The target is an anti-sigma factor antagonist from unclassified Chloroflexota, possibly a single domain of it.

Target sequence: MATAGERLKVRSADGAAIIDLPSEVDATTETVLRDAYVGAAAATRTIAFNFGGVEYINSTGIAVIVGILARARADGHVVRAFGLSDHYREIFQITRLSDFMAIFPSESSALGPR

Starting minibinder: SNPSDIEKEAEKIVDEVLDVNGGKFSEEDRQMLKDAIKEFAKIFDSEQFREFLRLLVEVLKEFKQ

The predicted pose of the binder on its target:
Amino acid sequence: MATAGERLKVRSADGAAIIDLPSEVDATTETVLRDAYVGAAAATRTIAFNFGGVEYINSTGIAVIVGILARARADGHVVRAFGLSDHYREIFQITRLSDFMAIFPSESSALGPR
Amino acid sequence: SNPSDIEKEAEKIVDEVLDVNGGKFSEEDRQMLKDAIKEFAKIFDSEQFREFLRLLVEVLKEFKQ
């Protein structure tokens, strides 16, 4: 897999770090997503995951996401999500992943002024 | 597999994670993680769930340092 030498795009907006997730999220995503999280966590308390470009998440990709979310809570970071399809939003609500990261309908709402 | 086996596996994984991470997880966070794992067990087939749990443990152990 060629993703080991690539980095996920991490943006800064309104006091939060935004991690733009890749189109496929699976076990091969672990290193790049972990590195993006570590960089974002060093810079800000609020971290937002942009799922808008995500086409596919398999069981190992879920493990990567859940592991990072658990770590973020242990480290005291606030994690938010936006860009979820209706399908993944329902899955994350049913599985209670939404307890680890608040789900918003848009980037602007996830970064909301107050 | 039956619900009792799935629950026992989830509890074992949560306990292993807490031991590795030196108790950083609150009791509330521990319960949230266990609940999420049990819900994903309902969505994944047996092989998917095994891979999910194995990788979850690997990811959490890498954050211990």

All structures and binding changes here come from a computer model's assessment of predicted interfaces, and none is measured.

The first design swaps binder Gln48 to Thr, Phe52 to Leu and Phe63 to Gly. On the target, Gln48 grazes Ser59, Phe52 rests on Ile62 and Ala63, and Phe63 lies against Arg34, Tyr37, Ile68 and Arg71. According to the prediction, this variant binds far worse than the starting sequence, which remains the parent. No reliable complex emerges, probably because two interface rings are lost and glycine also loosens helices.

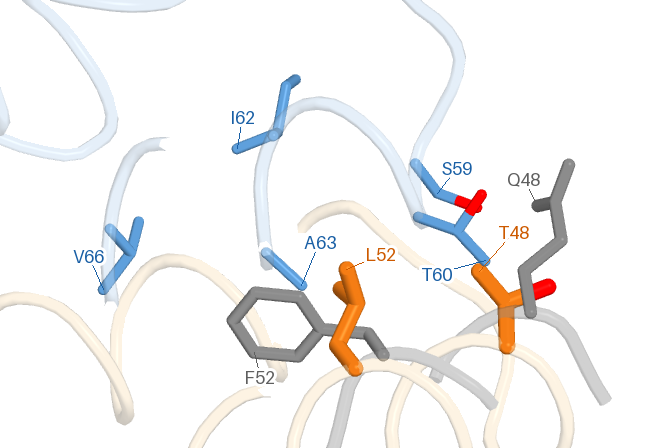
Phe52 to Leu and Gln48 to Thr near target Ser59, Ile62 and Ala63, with old side chains gray, new ones orange and target residues blue. These views use one predicted model apiece and draw its polar contacts as dashes; the text goes by what most predictions agree on, which may be fewer bonds.

Next, Phe25 goes to Tyr, Val57 to Ala and Leu60 to Ile. Loop residue Phe25 touches target Ala70 and Ala74, Leu60 meets target Gly67, and Val57 has no lasting contact. This variant is a better predicted binder and becomes the parent sequence. Tyr25 adds target Arg71, and binder Lys24 settles against target Arg71 and Ala74, while Ile60 only skims the target and Ala57 stays clear. A ring with a polar tip may suit this partly charged patch, though no swap is isolated.

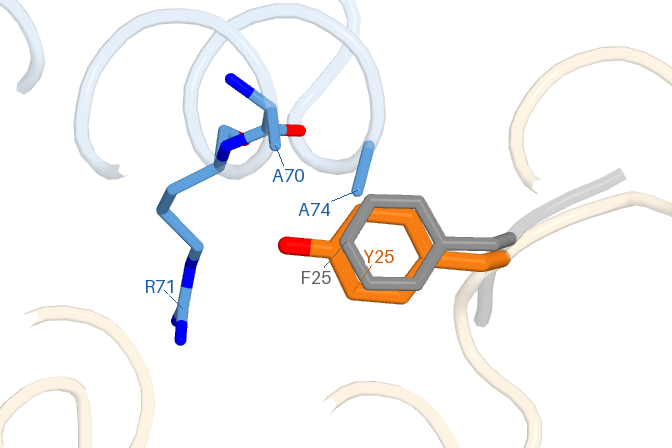
Phe25 to Tyr beside target Ala70, Arg71 and Ala74.

Tyr25, on that patch, reverts to Phe, and Leu56, on target Val66, goes to Ala. These swaps yield a looser predicted binder than the parent sequence. Phe25 loses target Arg71, binder Lys24 loses its new packing, and Ala56 touches target Ala63 instead of Val66. This fits a role for the tyrosine hydroxyl, but the smaller residue at 56 could also be responsible.

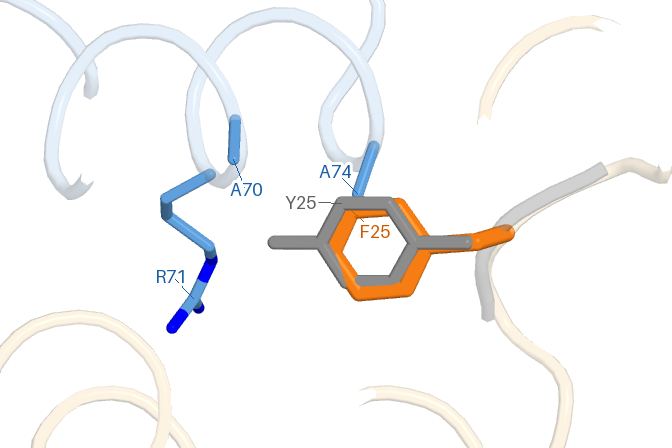
Tyr25 to Phe beside target Ala70, Arg71 and Ala74.

Phe52 goes to Lys and Val59 to Arg. In the parent sequence, Phe52 covers target Ser59, Ile62 and Ala63, and Val59 sits against target Glu30, Val64 and Gly67. With these swaps, the binder is expected to hold far more loosely, and no dependable pose is found. Long, charged side chains probably fit poorly on this close, largely nonpolar surface.

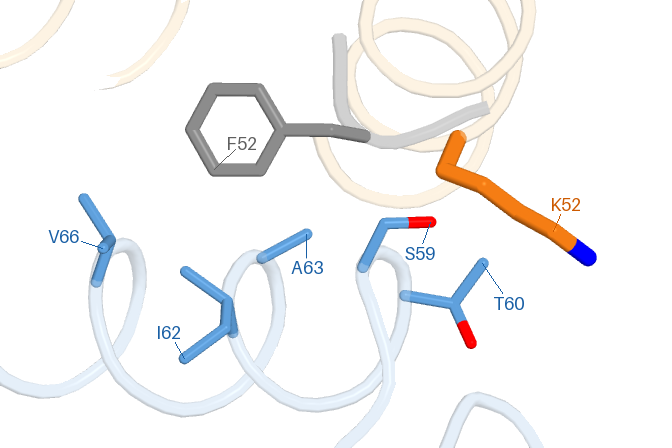
Phe52 to Lys, overlaid on the parent's pose near target Ser59, Ile62 and Ala63.

The next swaps are Glu28 to Lys, Leu55 to Met and Glu58 to Asp. On the target, Glu28 forms a salt bridge with Arg73, Leu55 touches Ala27, Thr60 and Ala63, and Glu58 lies against the like-charged Glu30. The prediction has this variant binding about as well as the parent sequence, which is kept. The bridge disappears, Asp58 draws back, and Met55 adds target Glu30 and Val64. Gains and losses may cancel, or each may matter little.

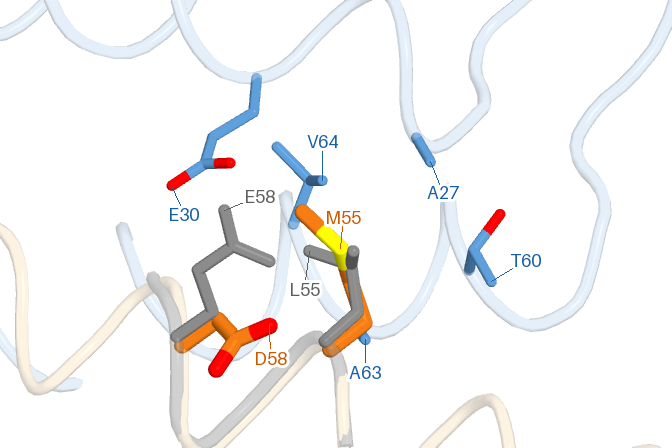
Leu55 to Met and Glu58 to Asp near target Ala27, Glu30, Thr60 and Val64.

Met32 goes to Trp, Glu39 to Arg and Gln48 to Glu. On the target, Met32 touches Arg73, Asp99 and Phe100, Glu39 touches Thr95, and Gln48 makes a backbone hydrogen bond with Ser59. This variant is a better binder in the model and becomes the parent sequence. Trp32 spreads over target Leu69, Ala70, Arg73, Leu97 and Phe100. Arg39 hydrogen-bonds to the backbone of target Thr95, despite the positive target Arg96 nearby, and Glu48 keeps the existing bond. The broad ring's nonpolar packing and the new hydrogen bond could both contribute.

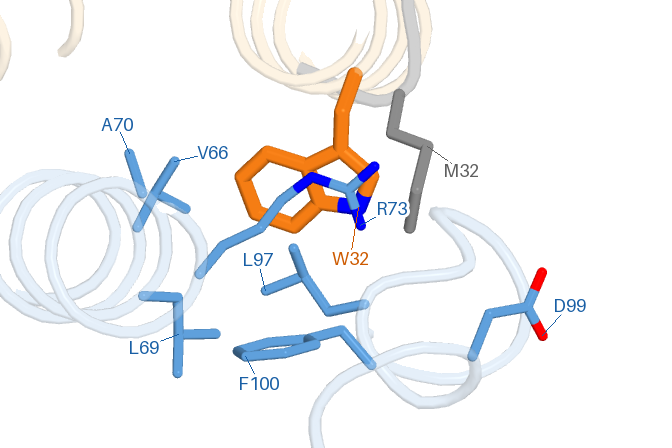
Met32 to Trp among target Leu69, Ala70, Arg73, Leu97 and Phe100.

Leu33, resting on target Ala70, goes to Pro, and Glu48, bonded to target Ser59, goes to Ser. The pair yields a far looser predicted binder than the parent sequence, with no trustworthy pose. Proline lacks the backbone hydrogen a helix needs and probably distorts the one carrying binder Trp32 and Arg39.

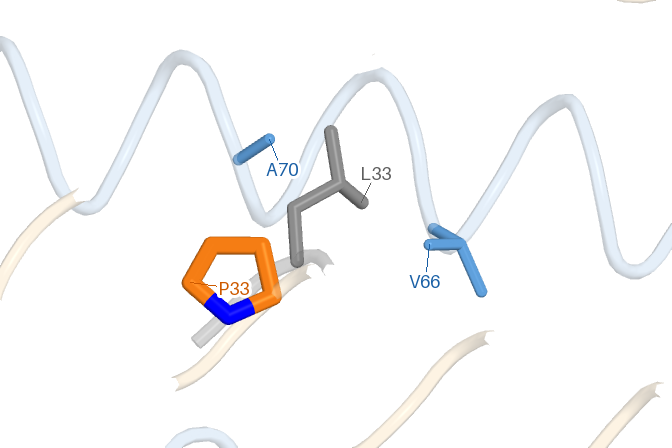
Leu33 to Pro, overlaid on the parent's pose near target Val66 and Ala70.

Asp29 goes to Glu, Arg39 to His and Phe40 to Ala. On the target, Asp29 pairs with Arg73, Arg39 bonds to Thr95, and Phe40 nestles among Ile62, Val66, Thr95 and Leu97. Once these swaps are made, the modelled binder holds more loosely than the parent sequence. The salt bridge and hydrogen bond vanish, and Ala40 makes no stable contact, likely leaving a hydrophobic hollow unfilled.

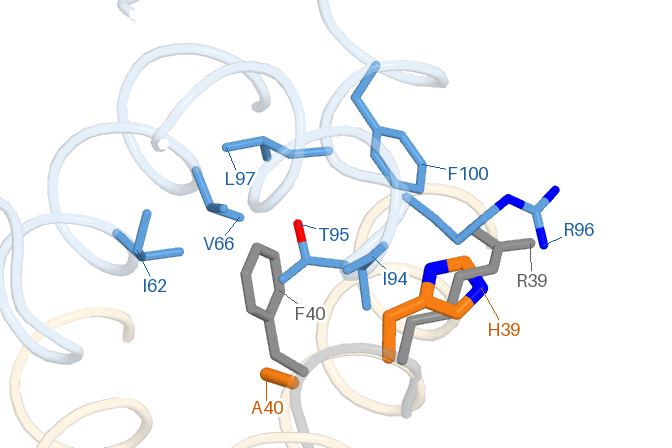
Arg39 to His and Phe40 to Ala near target Ile62, Val66, Thr95 and Leu97.

Phe44 goes to Glu, Glu58 to Arg and Glu62 to Gly. On the target, Phe44 covers Ser59 and Ile62, Glu58 adjoins Glu30, and Glu62 leans on Arg34. According to the prediction, the variant binds far worse than the parent sequence. Arg58 gains a salt bridge to target Glu30, but Glu44 and Gly62 scarcely reach the target, and binder Glu48 loses its hydrogen bond. An exposed charge pair apparently cannot repay the lost packing.

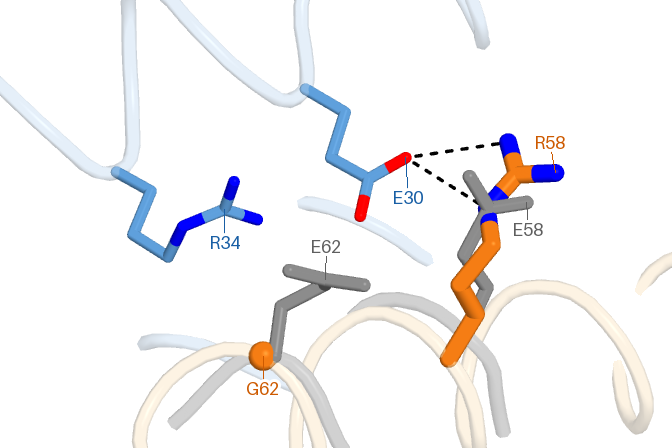
Glu58 to Arg and Glu62 to Gly near target Glu30 and Arg34.

Asp29 goes to Asn, Phe44 to Leu and Phe63 to Tyr. The old residues meet the target at Arg73, at Ser59 and Ile62, and around Tyr37 and Ile68, respectively. The variant is a far worse predicted binder than the parent sequence. Asn29 trades the salt bridge for a hydrogen bond to the backbone of target Ala70, Leu44 loses target Ile62, and Tyr63 retains only target Arg71. The pocket for binder residue 63 may have no room for a hydroxyl.

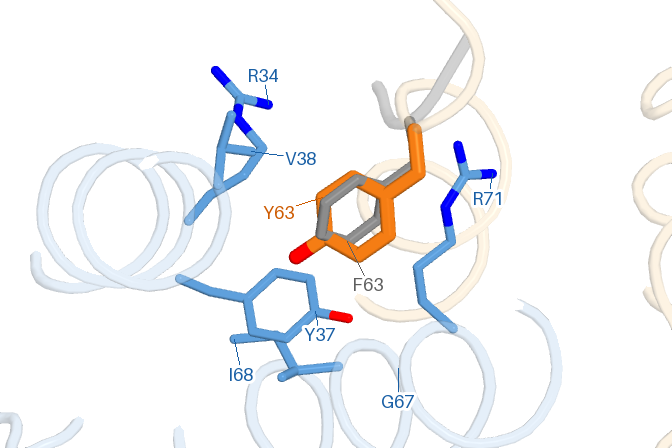
Phe63 to Tyr near target Arg34, Tyr37, Ile68 and Arg71.

Arg39, bonded to target Thr95, and Leu55, on target Ala27 and Thr60, both go to Tyr. These swaps yield a far looser modelled binder than the parent sequence. Both rings keep the old packing partners, but the hydrogen bond goes and binder Tyr25, Leu33 and Phe52 each lose contacts. The added bulk may shift the whole binder.

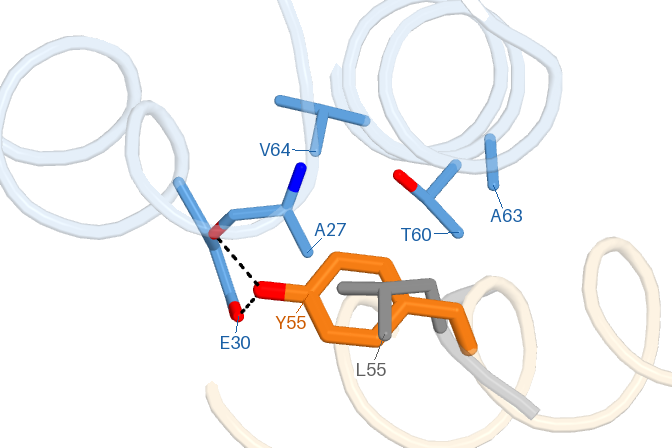
Leu55 to Tyr near target Ala27 and Thr60.

From those same contacts, Arg39 and Leu55 both go to Trp, while Phe52, on target Ile62, Ala63 and Val66, goes to Leu. So changed, the binder is predicted to hold far more loosely than the parent sequence and finds no convincing placement. Crowding at 55 and thinner packing at 52 are both plausible causes.

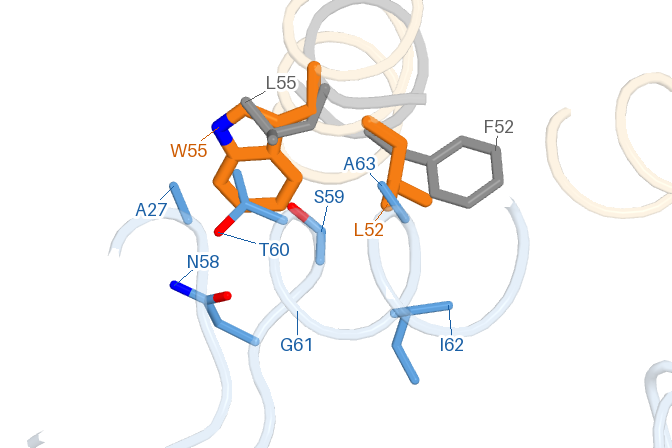
Phe52 to Leu and Leu55 to Trp, overlaid on the parent's pose near target Ala27, Thr60, Ile62 and Ala63.

Arg39 goes to Ala and Phe40 to Leu, both residues that lie against target Thr95. The prediction has this variant binding worse than the parent sequence. Ala39 cannot make the side-chain hydrogen bond, and Leu40 keeps target Ile62 and Thr95 but misses Val66 and Leu97. Leucine seems too small for this hollow, though the effects are not separated.

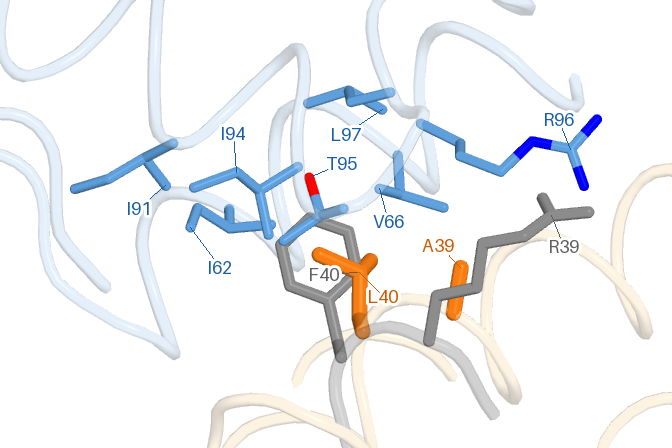
Phe40 to Leu and Arg39 to Ala near target Ile62, Val66, Thr95 and Leu97.

Asp29, paired with target Arg73, and Glu58, beside target Glu30, both go to Asn. This variant is a worse predicted binder than the parent sequence. Asn29 hydrogen-bonds to the backbone of target Ala70 and Asn58 to target Glu30, but the salt bridge goes and binder Leu33, Phe40 and Phe52 lose packing. The new bonds apparently do not compensate.

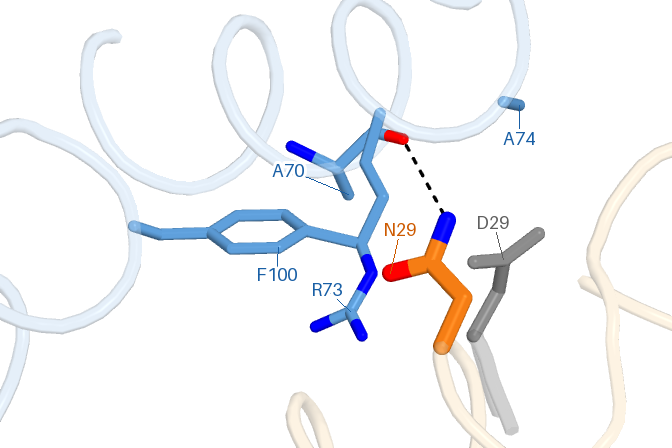
Asp29 to Asn near target Ala70 and Arg73.

Asn21, which just brushes target Arg71, goes to Phe, and Glu62, on target Arg34, goes to Ala. The swaps yield a tighter predicted binder, which becomes the parent sequence. Both positions keep the same contacts, and binder Glu58 eases off target Glu30. The contacts do not really explain the gain, though alanine may steady the helix.

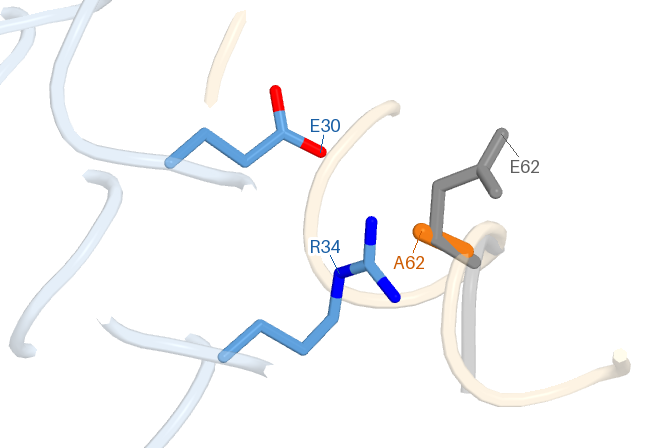
Glu62 to Ala near target Glu30 and Arg34.

Ala36 goes to Val, Asp45 to Thr and Leu55 to Gln. Ala36 grazes target Leu97, Asp45 has no regular partner, and Leu55 touches target Ala27, Thr60 and Ala63. With these swaps, the binder is expected to hold more loosely than the parent sequence. Val36 presses on target Leu97 and Gln55 hydrogen-bonds to target Glu30, but binder Phe40 and Phe63 lose target Val66 and Val38, respectively. Valine may crowd its neighbors, or burying a polar amide may be costly.

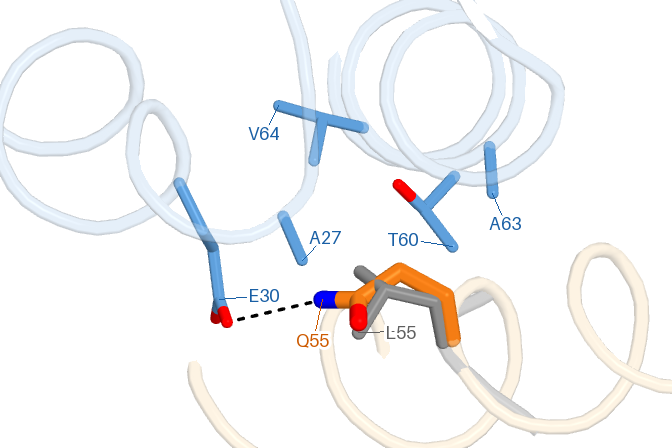
Leu55 to Gln near target Ala27, Glu30, Thr60 and Ala63.

Asp29 goes to Tyr, Leu56 to His and Glu58 to Arg. The old residues sit by target Arg73, Val66 and Glu30, respectively. According to the prediction, this variant binds far worse than the parent sequence, and its pose is unresolved. Polar histidine against a valine is one likely cause, and bulk at 29 is another.

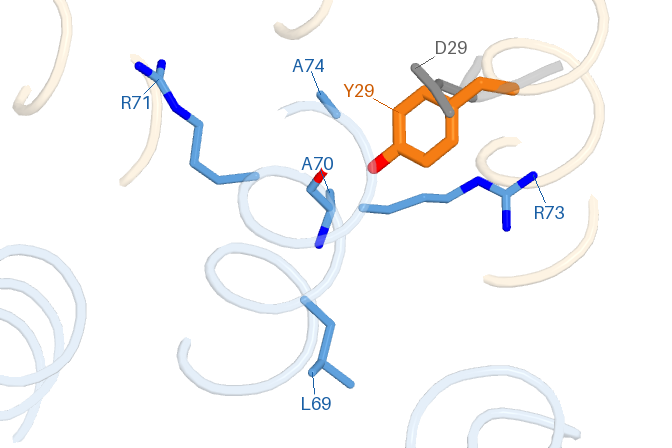
Asp29 to Tyr, overlaid on the parent's pose near target Ala70, Arg73 and Ala74.

Lys24 goes to Val, Asp29 to Ile and Ala62 to Gly. Lys24 and Asp29 form salt bridges with target Asp75 and Arg73, respectively, and Ala62 touches target Arg34. The variant is predicted to be about as good a binder as the parent sequence, which is kept. Both bridges go and Val24 and Gly62 make only glancing contact, but Ile29 lies against target Ala70, Arg73, Ala74 and Phe100. Nonpolar packing may be standing in for the charge pairs.

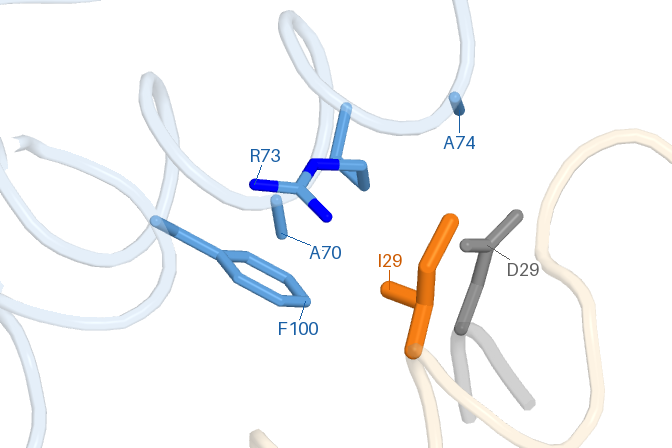
Asp29 to Ile near target Ala70, Arg73, Ala74 and Phe100.

The best design carries Asn21 to Phe, Phe25 to Tyr, Met32 to Trp, Glu39 to Arg, Gln48 to Glu, Val57 to Ala, Leu60 to Ile and Glu62 to Ala. It is predicted to bind far better than the start, with a confidently modelled interface.

Final sequence: SNPSDIEKEAEKIVDEVLDVFGGKYSEEDRQWLKDAIKRFAKIFDSEEFREFLRLLAEVIKAFKQ

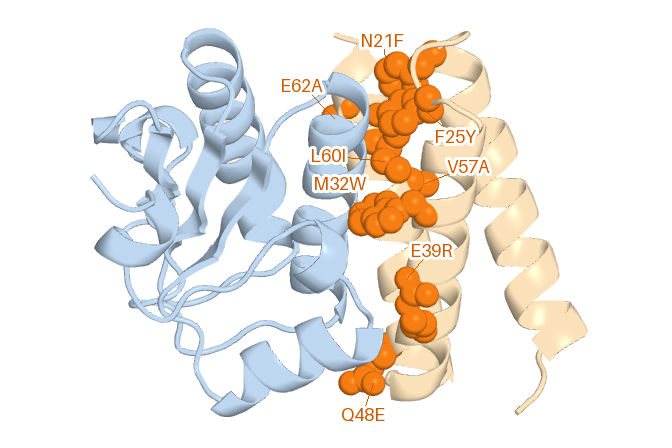
The final complex, with the target pale blue, the binder pale orange and side chains that differ from the start as orange spheres.

Since swaps always come in groups, preferences at single positions are inferences. The predictions favor a hydrophobic face laid along the target helix from Ser59 to Asp75. Binder Phe40, Phe44 and Phe52 cover the area around target Ile62, Trp32 reaches target Leu69, Leu97 and Phe100, and Phe63 sits by target Tyr37 and Ile68. Between these rings, binder positions 55, 56 and 59 suit aliphatic side chains, with methionine apparently tolerated at 55.

At the rim, the predictions favor binder Tyr25 by target Arg71, Arg39 bonding to the backbone of target Thr95, and either Asp or Ile at 29 by target Arg73. Individual salt bridges appear less important than close packing. The changes to avoid are shrinking the phenylalanines, adding a hydroxyl at 63, placing large rings at 55, putting polar or charged groups on the hydrophobic face, and introducing proline within a helix.